User: The target is a carboxymuconolactone decarboxylase-like domain-containing protein from Bacillales.

Target sequence: MNQCLQAIRDYKESVGVFQQMSPEFTQAYNEFTGVSFAEGSLSQKEKQLIALGVSLASQDEYCILYHTMEALHKGATEQEIYEALQVTAALRGGAAFSQLSLVRRALAVFKDQMQ

Starting antibody Fv, numbered sequentially along each chain: VH: EVQLVESGGGLVQPGGSLRLSCAASGFTLSDYEMNWVRQAPGKGLEWVGEIGSYSGKVTTHYAESVKGRFTISRDDSKNSLYLQMNSLKTEDTAVYYCARILDFIHRLAFPPENKDPWGQGTTVTVSS VL: DIVMTQTPLSLSVTPGQPASISCKSSQSLVFPYGHIALNWVLQKPGQSPQRLIYEASKRASGVPDRFSGSGSGTDFTLKISRVEAEDVGVYYCMQDLYLPTFGQGTKLEIK

In silico complex, binder last:
């Protein structure tokens, strides 16, 4: 199993376990994030690119992998994903650049599969 | 060419045991979450359990109705899935299917792969 | 466990007419960031089950566009715009949020 895909599957399993332990909280969280990422004035693609930028700024490895995958799934091009990284780097400098390898790993795994 | 073939069904008395086998071809079974699903006569589909990976380790999950009585295992060298059924009850009478049911994460990551191969089923009858 | 409740359990349709099947889950099937873990599965007579719809509304490969799914949260609908003879079988909703469960099934017959 590719380590990138395994990390995302581990996230799904964790949400499922937390659903069993704290169902009201988890259901509220899932619905809240669903409303946040729904198609609106910004497209779902644009919202995933924003989420990728936030993940890069926060240096959150799981979110970087997840939101790169989600951006590709919503139709983001590789160039659009690199531009989200460029915007983040303008604000967070080397911290954003240091995470490029995670973005490239996700691209290598998911890019060709989603087109 | 992707195939799943179940075997090992039969007639067994209540309290007895039976082991079902599922041979996979055309794909590497250990790369996927694999499921057992059953269908009682004249009834709908009921998920029985799954075997897959979590944090790089083999994990199993079971429906409450079979937990403690059924065990799912696999043999990667034979590309085969097994269901060990113990303490069988008359309500376990069903056709048992093995299936590769892709979870939504797998489909999200690899959208073109959206077929779920199922076997033809093997019949288990639990009767006195 | 997430309980899936289908209505109707049986449906008789004149060829060329629309059909609609409802599915209600005991818990929301929304996963973080708006994914919907709801699927529709068809078991044709004498065949193994096949997935028709995933993510509530997305058609599996090779599924005709007369099949459509909709819904979010706990309420979901499968529609067939014009029923054909090949559509007979039992339709199940299935959740794959975690520990999969199936609805009771809806038997579709041609009148």
């Amino acid at each position: 199993m590719n380590q990138c895909l395994q990390a995302i599957r581990d996230y799904k399993e964790s949400v499922g376990v937390f659903q069993q332990m704290s169902p009201e909280f988890t259901q509220a969280y899932n619905e809240f994030t669903g409303v946040s990422f729904a198609e609106g004035s910004l497209s779902q693609k644009e919202k995933q690119l924003i989420a990728l930028g936030v993940s890069l700024a926060s240096q959150d490895e799981y979110c970087i992998l997840y939101h790169t995958m989600e951006a590709l799934h919503k139709g983001a091009t590789e160039q659009e994903i690199y531009e989200a990284l460029q915007v983040t780097a303008a604000l967070r400098g080397g911290a954003a650049f240091s995470q490029l390898s995670l973005v490239r790993r996700a691209l290598a795994v998911f890019k060709d599969q989603m087109q | 060419e992707v195939q799943l073939v179940e075997s090992g069904g039969g007639l067994v008395q209540p309290g007895g045991s039976l082991r079902l086998s599922c041979a996979a071809s055309g794909f590497t079974l250990s790369d996927y979450e694999m499921n057992w699903v059953r269908q009682a006569p004249g009834k709908g589909l009921e998920w029985v359990g799954e075997i897959g990976s979590y944090s790089g380790k083999v994990t199993t999950h079971y429906a409450e109705s079979v937990k403690g009585r059924f065990t799912i295992s696999r043999d990667d060298s034979k590309n085969s899935l097994y269901l060990q059924m113990n303490s069988l009850k008359t309500e376990d009478t069903a056709v048992y299917y093995c299936a590769r049911i892709l979870d939504f994460i797998h489909r999200l990551a690899f959208p073109p792969e959206n077929k779920d191969p199922w076997g033809q089923g093997t019949t288990v009858t639990v009767s006195s | 466990d997430i309980v899936m409740t289908q209505t109707p359990l049986s449906l008789s349709v004149t060829p060329g007419q629309p059909a609609s099947i409802s599915c209600k889950s005991s818990q929301s099937l929304v996963f973080p960031y708006g994914h919907i873990a709801l699927n529709w599965v068809l078991q044709k007579p004498g065949q193994s089950p096949q997935r028709l719809i995933y993510e509530a509304s997305k058609r599996a490969s090779g599924v005709p566009d007369r099949f459509s799914g909709s819904g979010s949260g706990t309420d979901f609908t499968l529609k067939i715009s014009r029923v054909e003879a090949e559509d007979v079988g039992v339709y199940y909703c299935m959740q794959d949020l975690y520990l999969p469960t199936f609805g009771q099934g809806t038997k579709l017959e041609i009148k």

Advisor: All structures and binding outcomes here are computed predictions, not measurements.

User: Tell me whether heavy A109G + light G34P leaves binding better or worse.

Advisor: Far worse, as predicted. Originally, heavy A109 rests against target F110, and light G34 grazes target T33 and G34. The variant cannot be placed reliably, so its contacts are unknown and neither substitution can be singled out. The starting design remains the baseline.

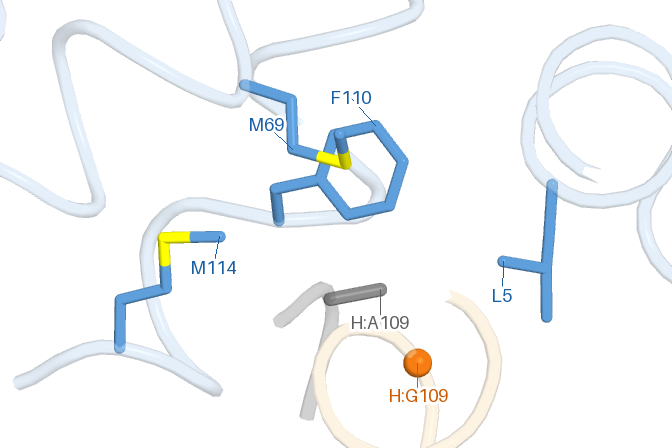
Heavy A109G, overlaid on the earlier pose near target L5, M69, F110 and M114, with the old side chain gray, the new orange and target residues blue. Only one of the repeated predictions is pictured each time, with dashes for its possible hydrogen bonds; the description keeps to bonds found in a majority of the models.

User: Is heavy S53D + light L99R an upgrade?

Advisor: No, it's a predicted sideways move. Heavy D53 begins to brush target Q6 and R9, while light R99 loses leucine's faint contact with target Q20. Both positions seem peripheral here, and neither substitution is kept.

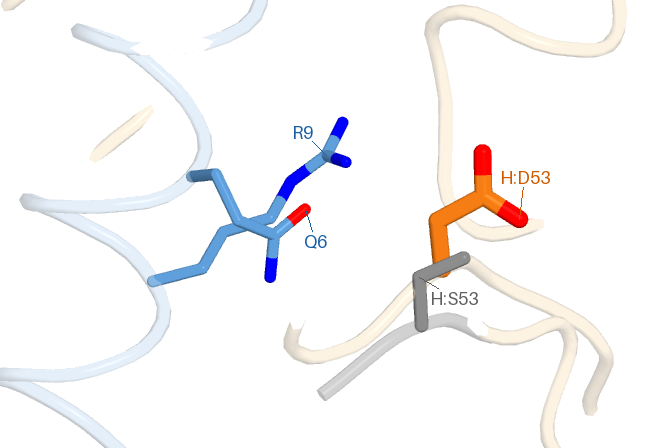
Heavy S53D beside target Q6 and R9.

User: Does light P32N tend to improve or spoil binding?

Advisor: It tends to improve predicted binding. In CDR-L1, proline lies against target V15, Y29 and N30. Asparagine sits against target Y11 and Y29 and hydrogen-bonds to Y11 and N30, also reaching N30 through its backbone. Proline cannot donate hydrogen bonds, so asparagine probably suits these polar neighbors better. This becomes the baseline.

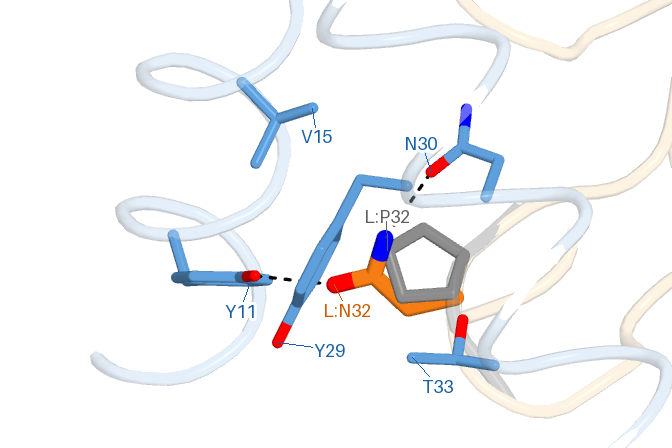
Light P32N among target Y11, V15, Y29 and N30.

User: Is binding better after light Q27Y, or not?

Advisor: Better, yes, in the predictions. Glutamine hydrogen-bonds to target Q19 and Q27. Tyrosine lies across target Q19, P23 and Q27, bonding to the backbone of P23 and Q27. Its ring plausibly covers more of this surface while retaining a polar tip. It is carried forward.

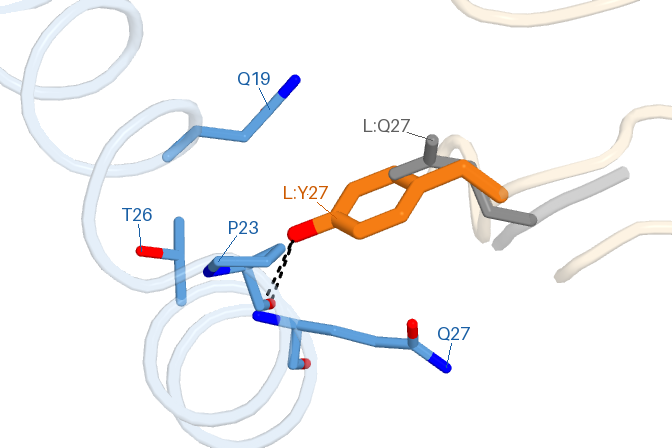
Light Q27Y with target Q19, P23 and Q27.

User: Is binding gained or reduced with heavy I105D?

Advisor: Predicted binding is reduced. This CDR-H3 isoleucine nestles against target I8 and K12, which aspartate hardly reaches. Nonpolar bulk apparently serves better than a negative charge, even beside lysine. Isoleucine stays.

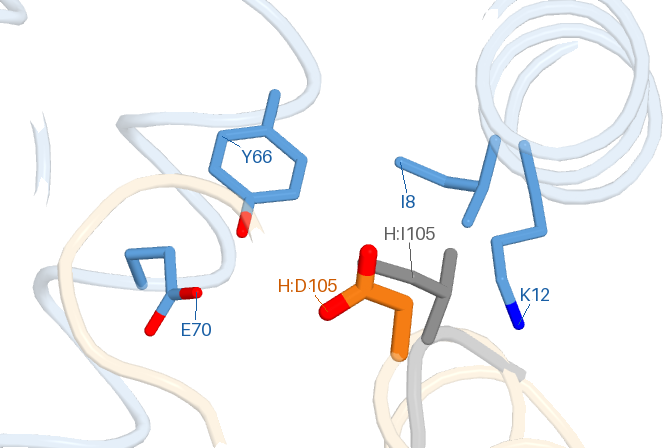
Heavy I105D near target I8 and K12.

User: Tell me whether heavy E33T binds better or worse than the baseline.

Advisor: Neither; modelled binding looks about equal. Threonine drops the CDR-H1 salt bridge to target R9, while heavy F110 and P111 gain contact with target Q113. The bridge may be dispensable, or its loss offset. Glutamate stays.

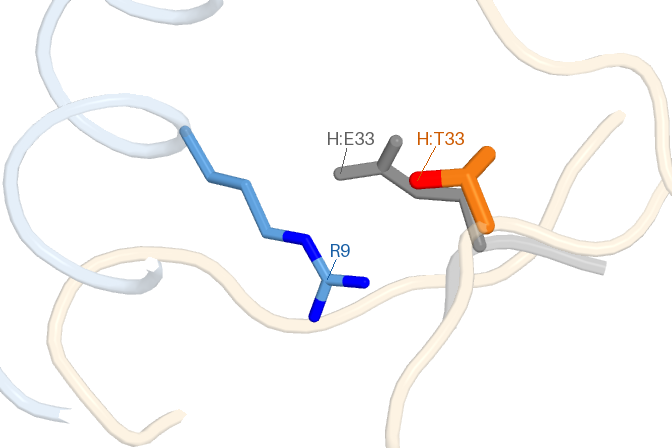
Heavy E33T with target R9.

User: Is light S28T an upgrade?

Advisor: No, it's a predicted downgrade. Threonine keeps the hydrogen bond to target E31, but both it and light V30 stop packing against that residue. The added methyl may disturb a close fit, so serine remains.

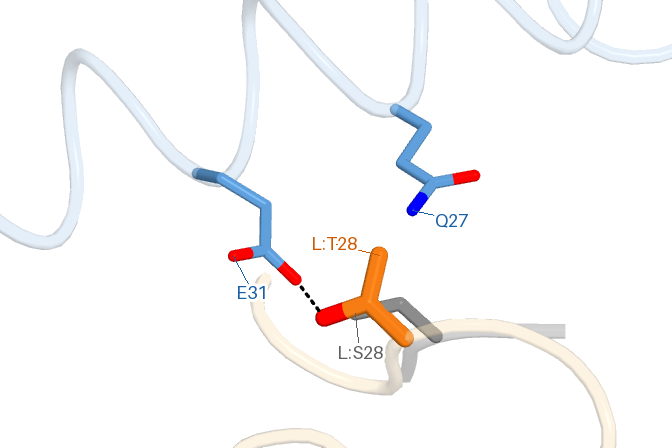
Light S28T beside target Q27 and E31.

User: Does heavy L108I improve or spoil binding?

Advisor: It is expected to improve it. Both isomers lean on target M69 and H73, but isoleucine adds a hydrogen bond from its backbone to H73. Heavy D103 also gains a salt bridge to target R9, which heavy I105 now contacts. Branching nearer the backbone may seat CDR-H3 better. This is the new baseline.

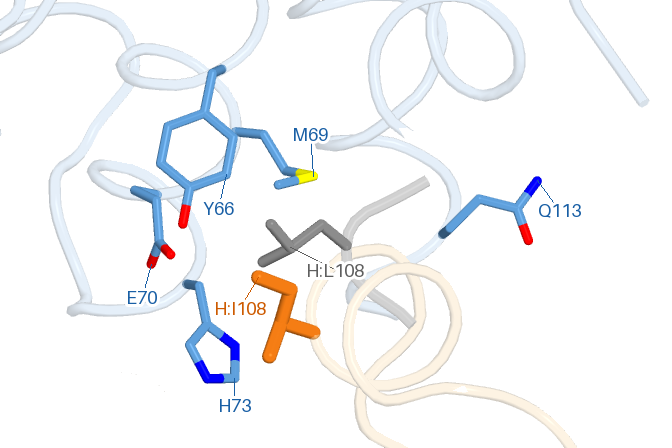
Heavy L108I near target M69, E70 and H73.

User: Is binding better after light S28H + H35R, or not?

Advisor: Not better; it's predicted to be unchanged. Light H28 adds a backbone hydrogen bond to target Q27. Light R35 turns a hydrogen bond with target E70 into a salt bridge and reaches target H73, but approaches positively charged target K74. Heavy D103 also loses its bridge to target K12. Gains and costs may cancel, and the baseline stands.

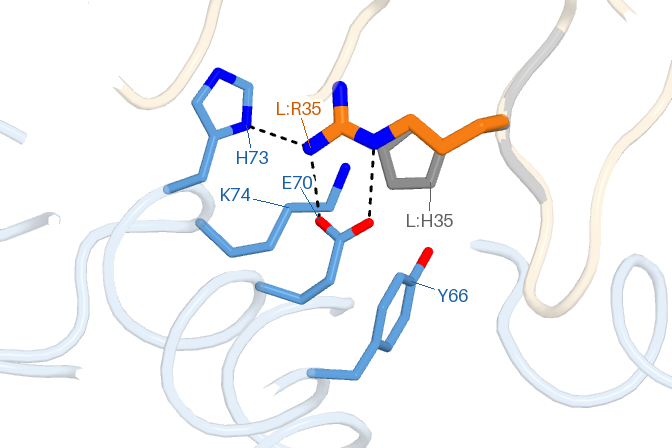
Light H35R with target E70, H73 and K74.

User: Is binding gained or reduced with light Y27L?

Advisor: Reduced, by prediction. Leucine touches only target Q27, giving up tyrosine's hydrogen bonds and its reach to target Q19 and P23. Hydrophobicity alone seems insufficient, so tyrosine stays.

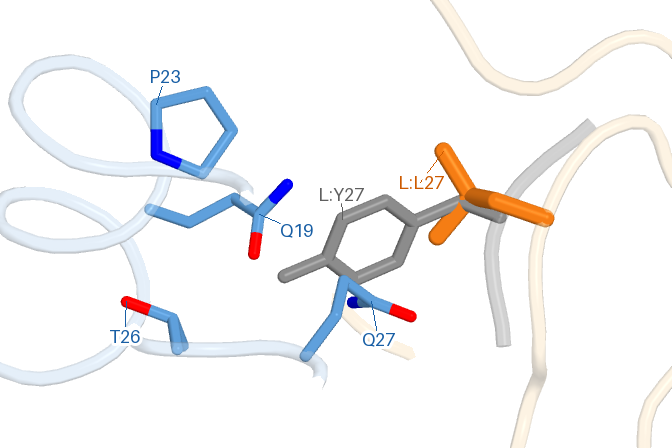
Light Y27L beside target Q19, P23 and Q27.

User: Tell me whether light L97W leaves binding better or worse.

Advisor: Worse, as modelled. This CDR-L3 position keeps its backbone hydrogen bond to target K12, and tryptophan adds contact with target V15, Q19 and T26. However, light N32 loses contact with target Y29 and a hydrogen bond to target N30, suggesting that the bulk unsettles CDR-L1. Leucine remains.

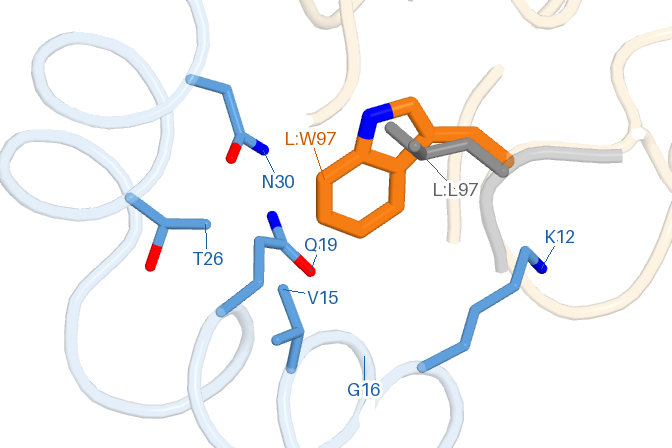
Light L97W among target K12, V15, Q19 and T26.

User: Is light Y27Q an upgrade?

Advisor: No, it's a computed downgrade. Restoring glutamine recovers its hydrogen bonds to target Q19 and Q27 but sacrifices tyrosine's broader packing and bonds to the target backbone. This agrees with the earlier comparison, and tyrosine is retained.

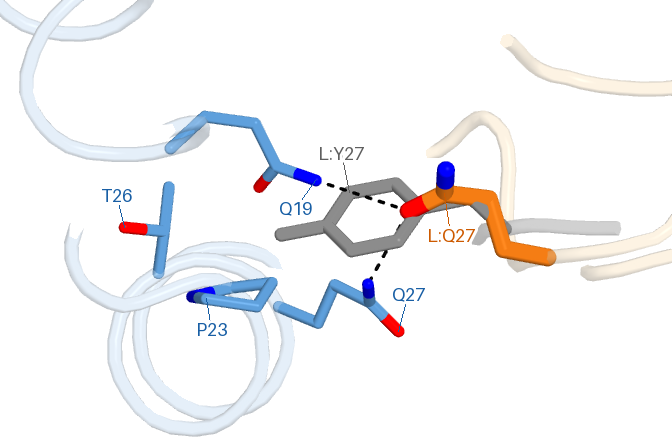
Light Y27Q near target Q19, P23 and Q27.

User: Does heavy A109V tend to improve or spoil binding?

Advisor: It seems to do neither in the predictions. Valine keeps alanine's contact with target F110 and adds target L5. There appears to be room but no reward for filling it, so alanine stays.

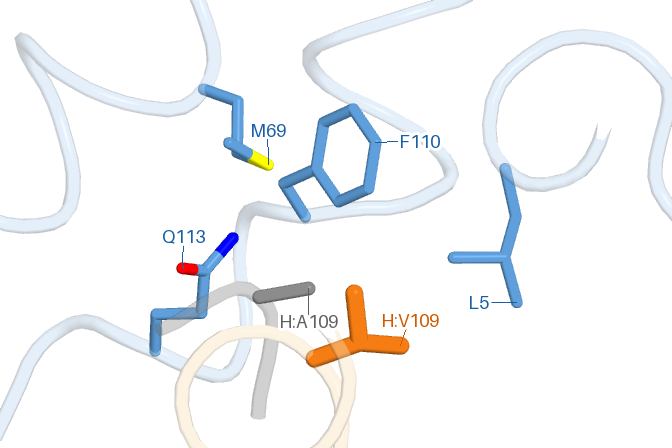
Heavy A109V with target L5 and F110.

User: Is binding better after heavy P112I + light F31Y, or not?

Advisor: Better, yes, as computed. Heavy P112 has no consistent partner, whereas isoleucine meets target Q113 and M114. Light Y31 keeps phenylalanine's contacts with target K12 and V15 but loses target Y11. Heavy F110 also gains target V109 and F110. Broader CDR-H3 packing may help, though neither substitution is tested alone. Both enter the baseline.

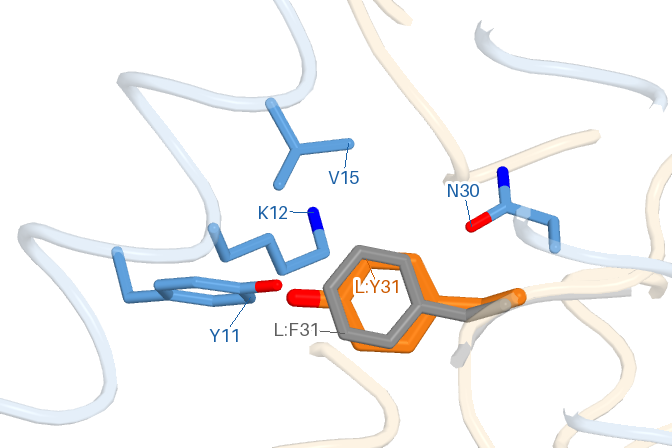
Light F31Y beside target Y11, K12 and V15.

User: Is binding gained or reduced with heavy Y54N + F104D?

Advisor: Predicted binding is greatly reduced. In CDR-H2, heavy Y54 covers target D10 and E13 and hydrogen-bonds to target S14; asparagine holds none of these. Heavy D104 keeps contact with target K12 and adds a salt bridge to it, while heavy E33 loses its bridge to target R9. Losing aromatic surface is a plausible cause, but the substitutions' effects cannot be separated. Neither is kept.

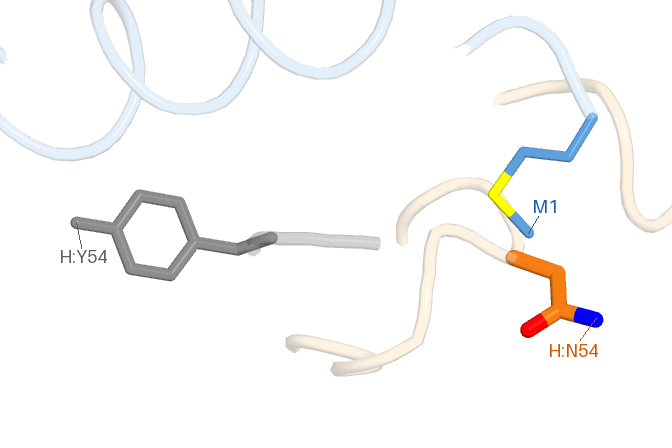
Heavy Y54N with target M1, the old binder overlaid on the new pose.

User: Tell me whether light G34T binds better or worse than the baseline.

Advisor: Far worse, in the predictions. Glycine only skims target T33 and G34, while threonine presses against target A38. Despite some new contacts, light V30 loses its backbone bond to target N30, and light Y31 leaves target K12. The loop may need glycine's small size or backbone freedom, which would also fit the variant containing light G34P. Glycine stays.

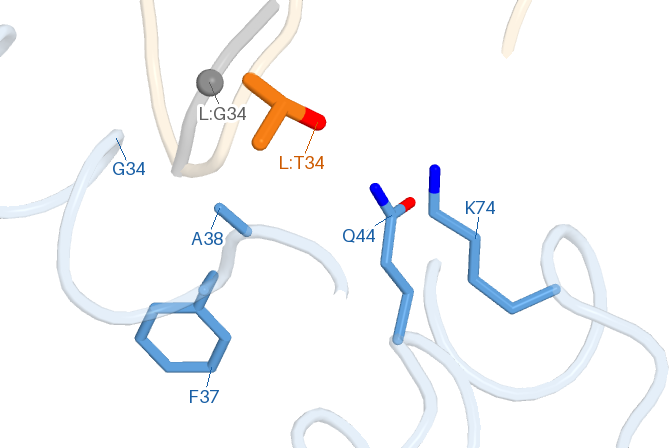
Light G34T near target G34, F37 and A38.

User: Is heavy R107T an upgrade?

Advisor: No, it's modelled as a sideways move. Either residue merely grazes target H73, so this side chain probably contributes little. The baseline is unchanged.

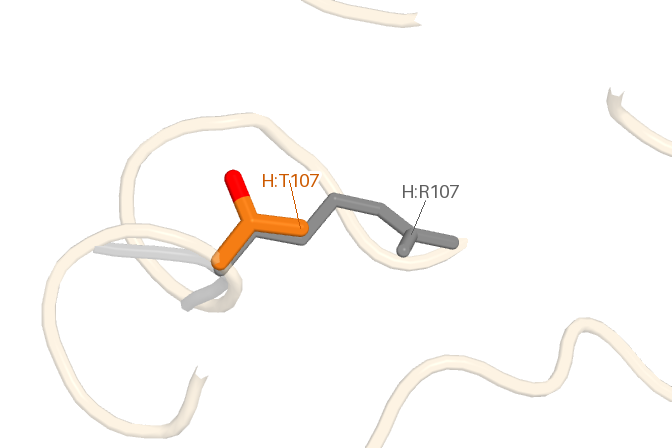
Heavy R107T, with no target residue close enough to draw.

User: Which design is best overall?

Advisor: The one carrying heavy L108I + P112I and light Q27Y + F31Y + P32N, which is predicted to bind far better than the start, with a confidently modelled interface.

Final sequence: VH: EVQLVESGGGLVQPGGSLRLSCAASGFTLSDYEMNWVRQAPGKGLEWVGEIGSYSGKVTTHYAESVKGRFTISRDDSKNSLYLQMNSLKTEDTAVYYCARILDFIHRIAFPIENKDPWGQGTTVTVSS VL: DIVMTQTPLSLSVTPGQPASISCKSSYSLVYNYGHIALNWVLQKPGQSPQRLIYEASKRASGVPDRFSGSGSGTDFTLKISRVEAEDVGVYYCMQDLYLPTFGQGTKLEIK

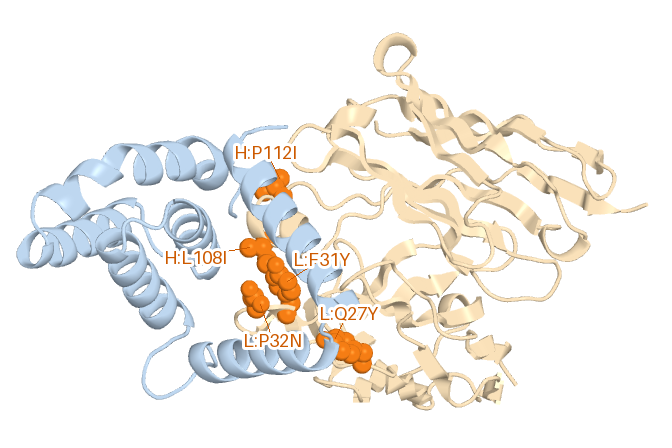
The final complex, with the target pale blue, the binder pale orange and side chains differing from the start as orange spheres.

User: What does this target want from a binder?

Advisor: The predictions favor a CDR-L1 that combines packing with hydrogen bonds: tyrosine at light 27, asparagine at light 32, and small residues at light S28 and G34. Light Y33 lies against target T33, F37, Y66 and H67, though no variant tests it.

In CDR-H3, they favor isoleucine at heavy 105, against target I8 and K12, and at heavy 108, against target M69 and H73. Heavy I112 and light Y31 are supported only as a pair, as is keeping the aromatic heavy Y54 and F104.

They disfavor aspartate at heavy 105, leucine or glutamine at light 27, threonine at light 28 or 34, and tryptophan at light 97. Extra contacts or salt bridges offer no dependable predicted gain, especially when existing interactions are lost in exchange.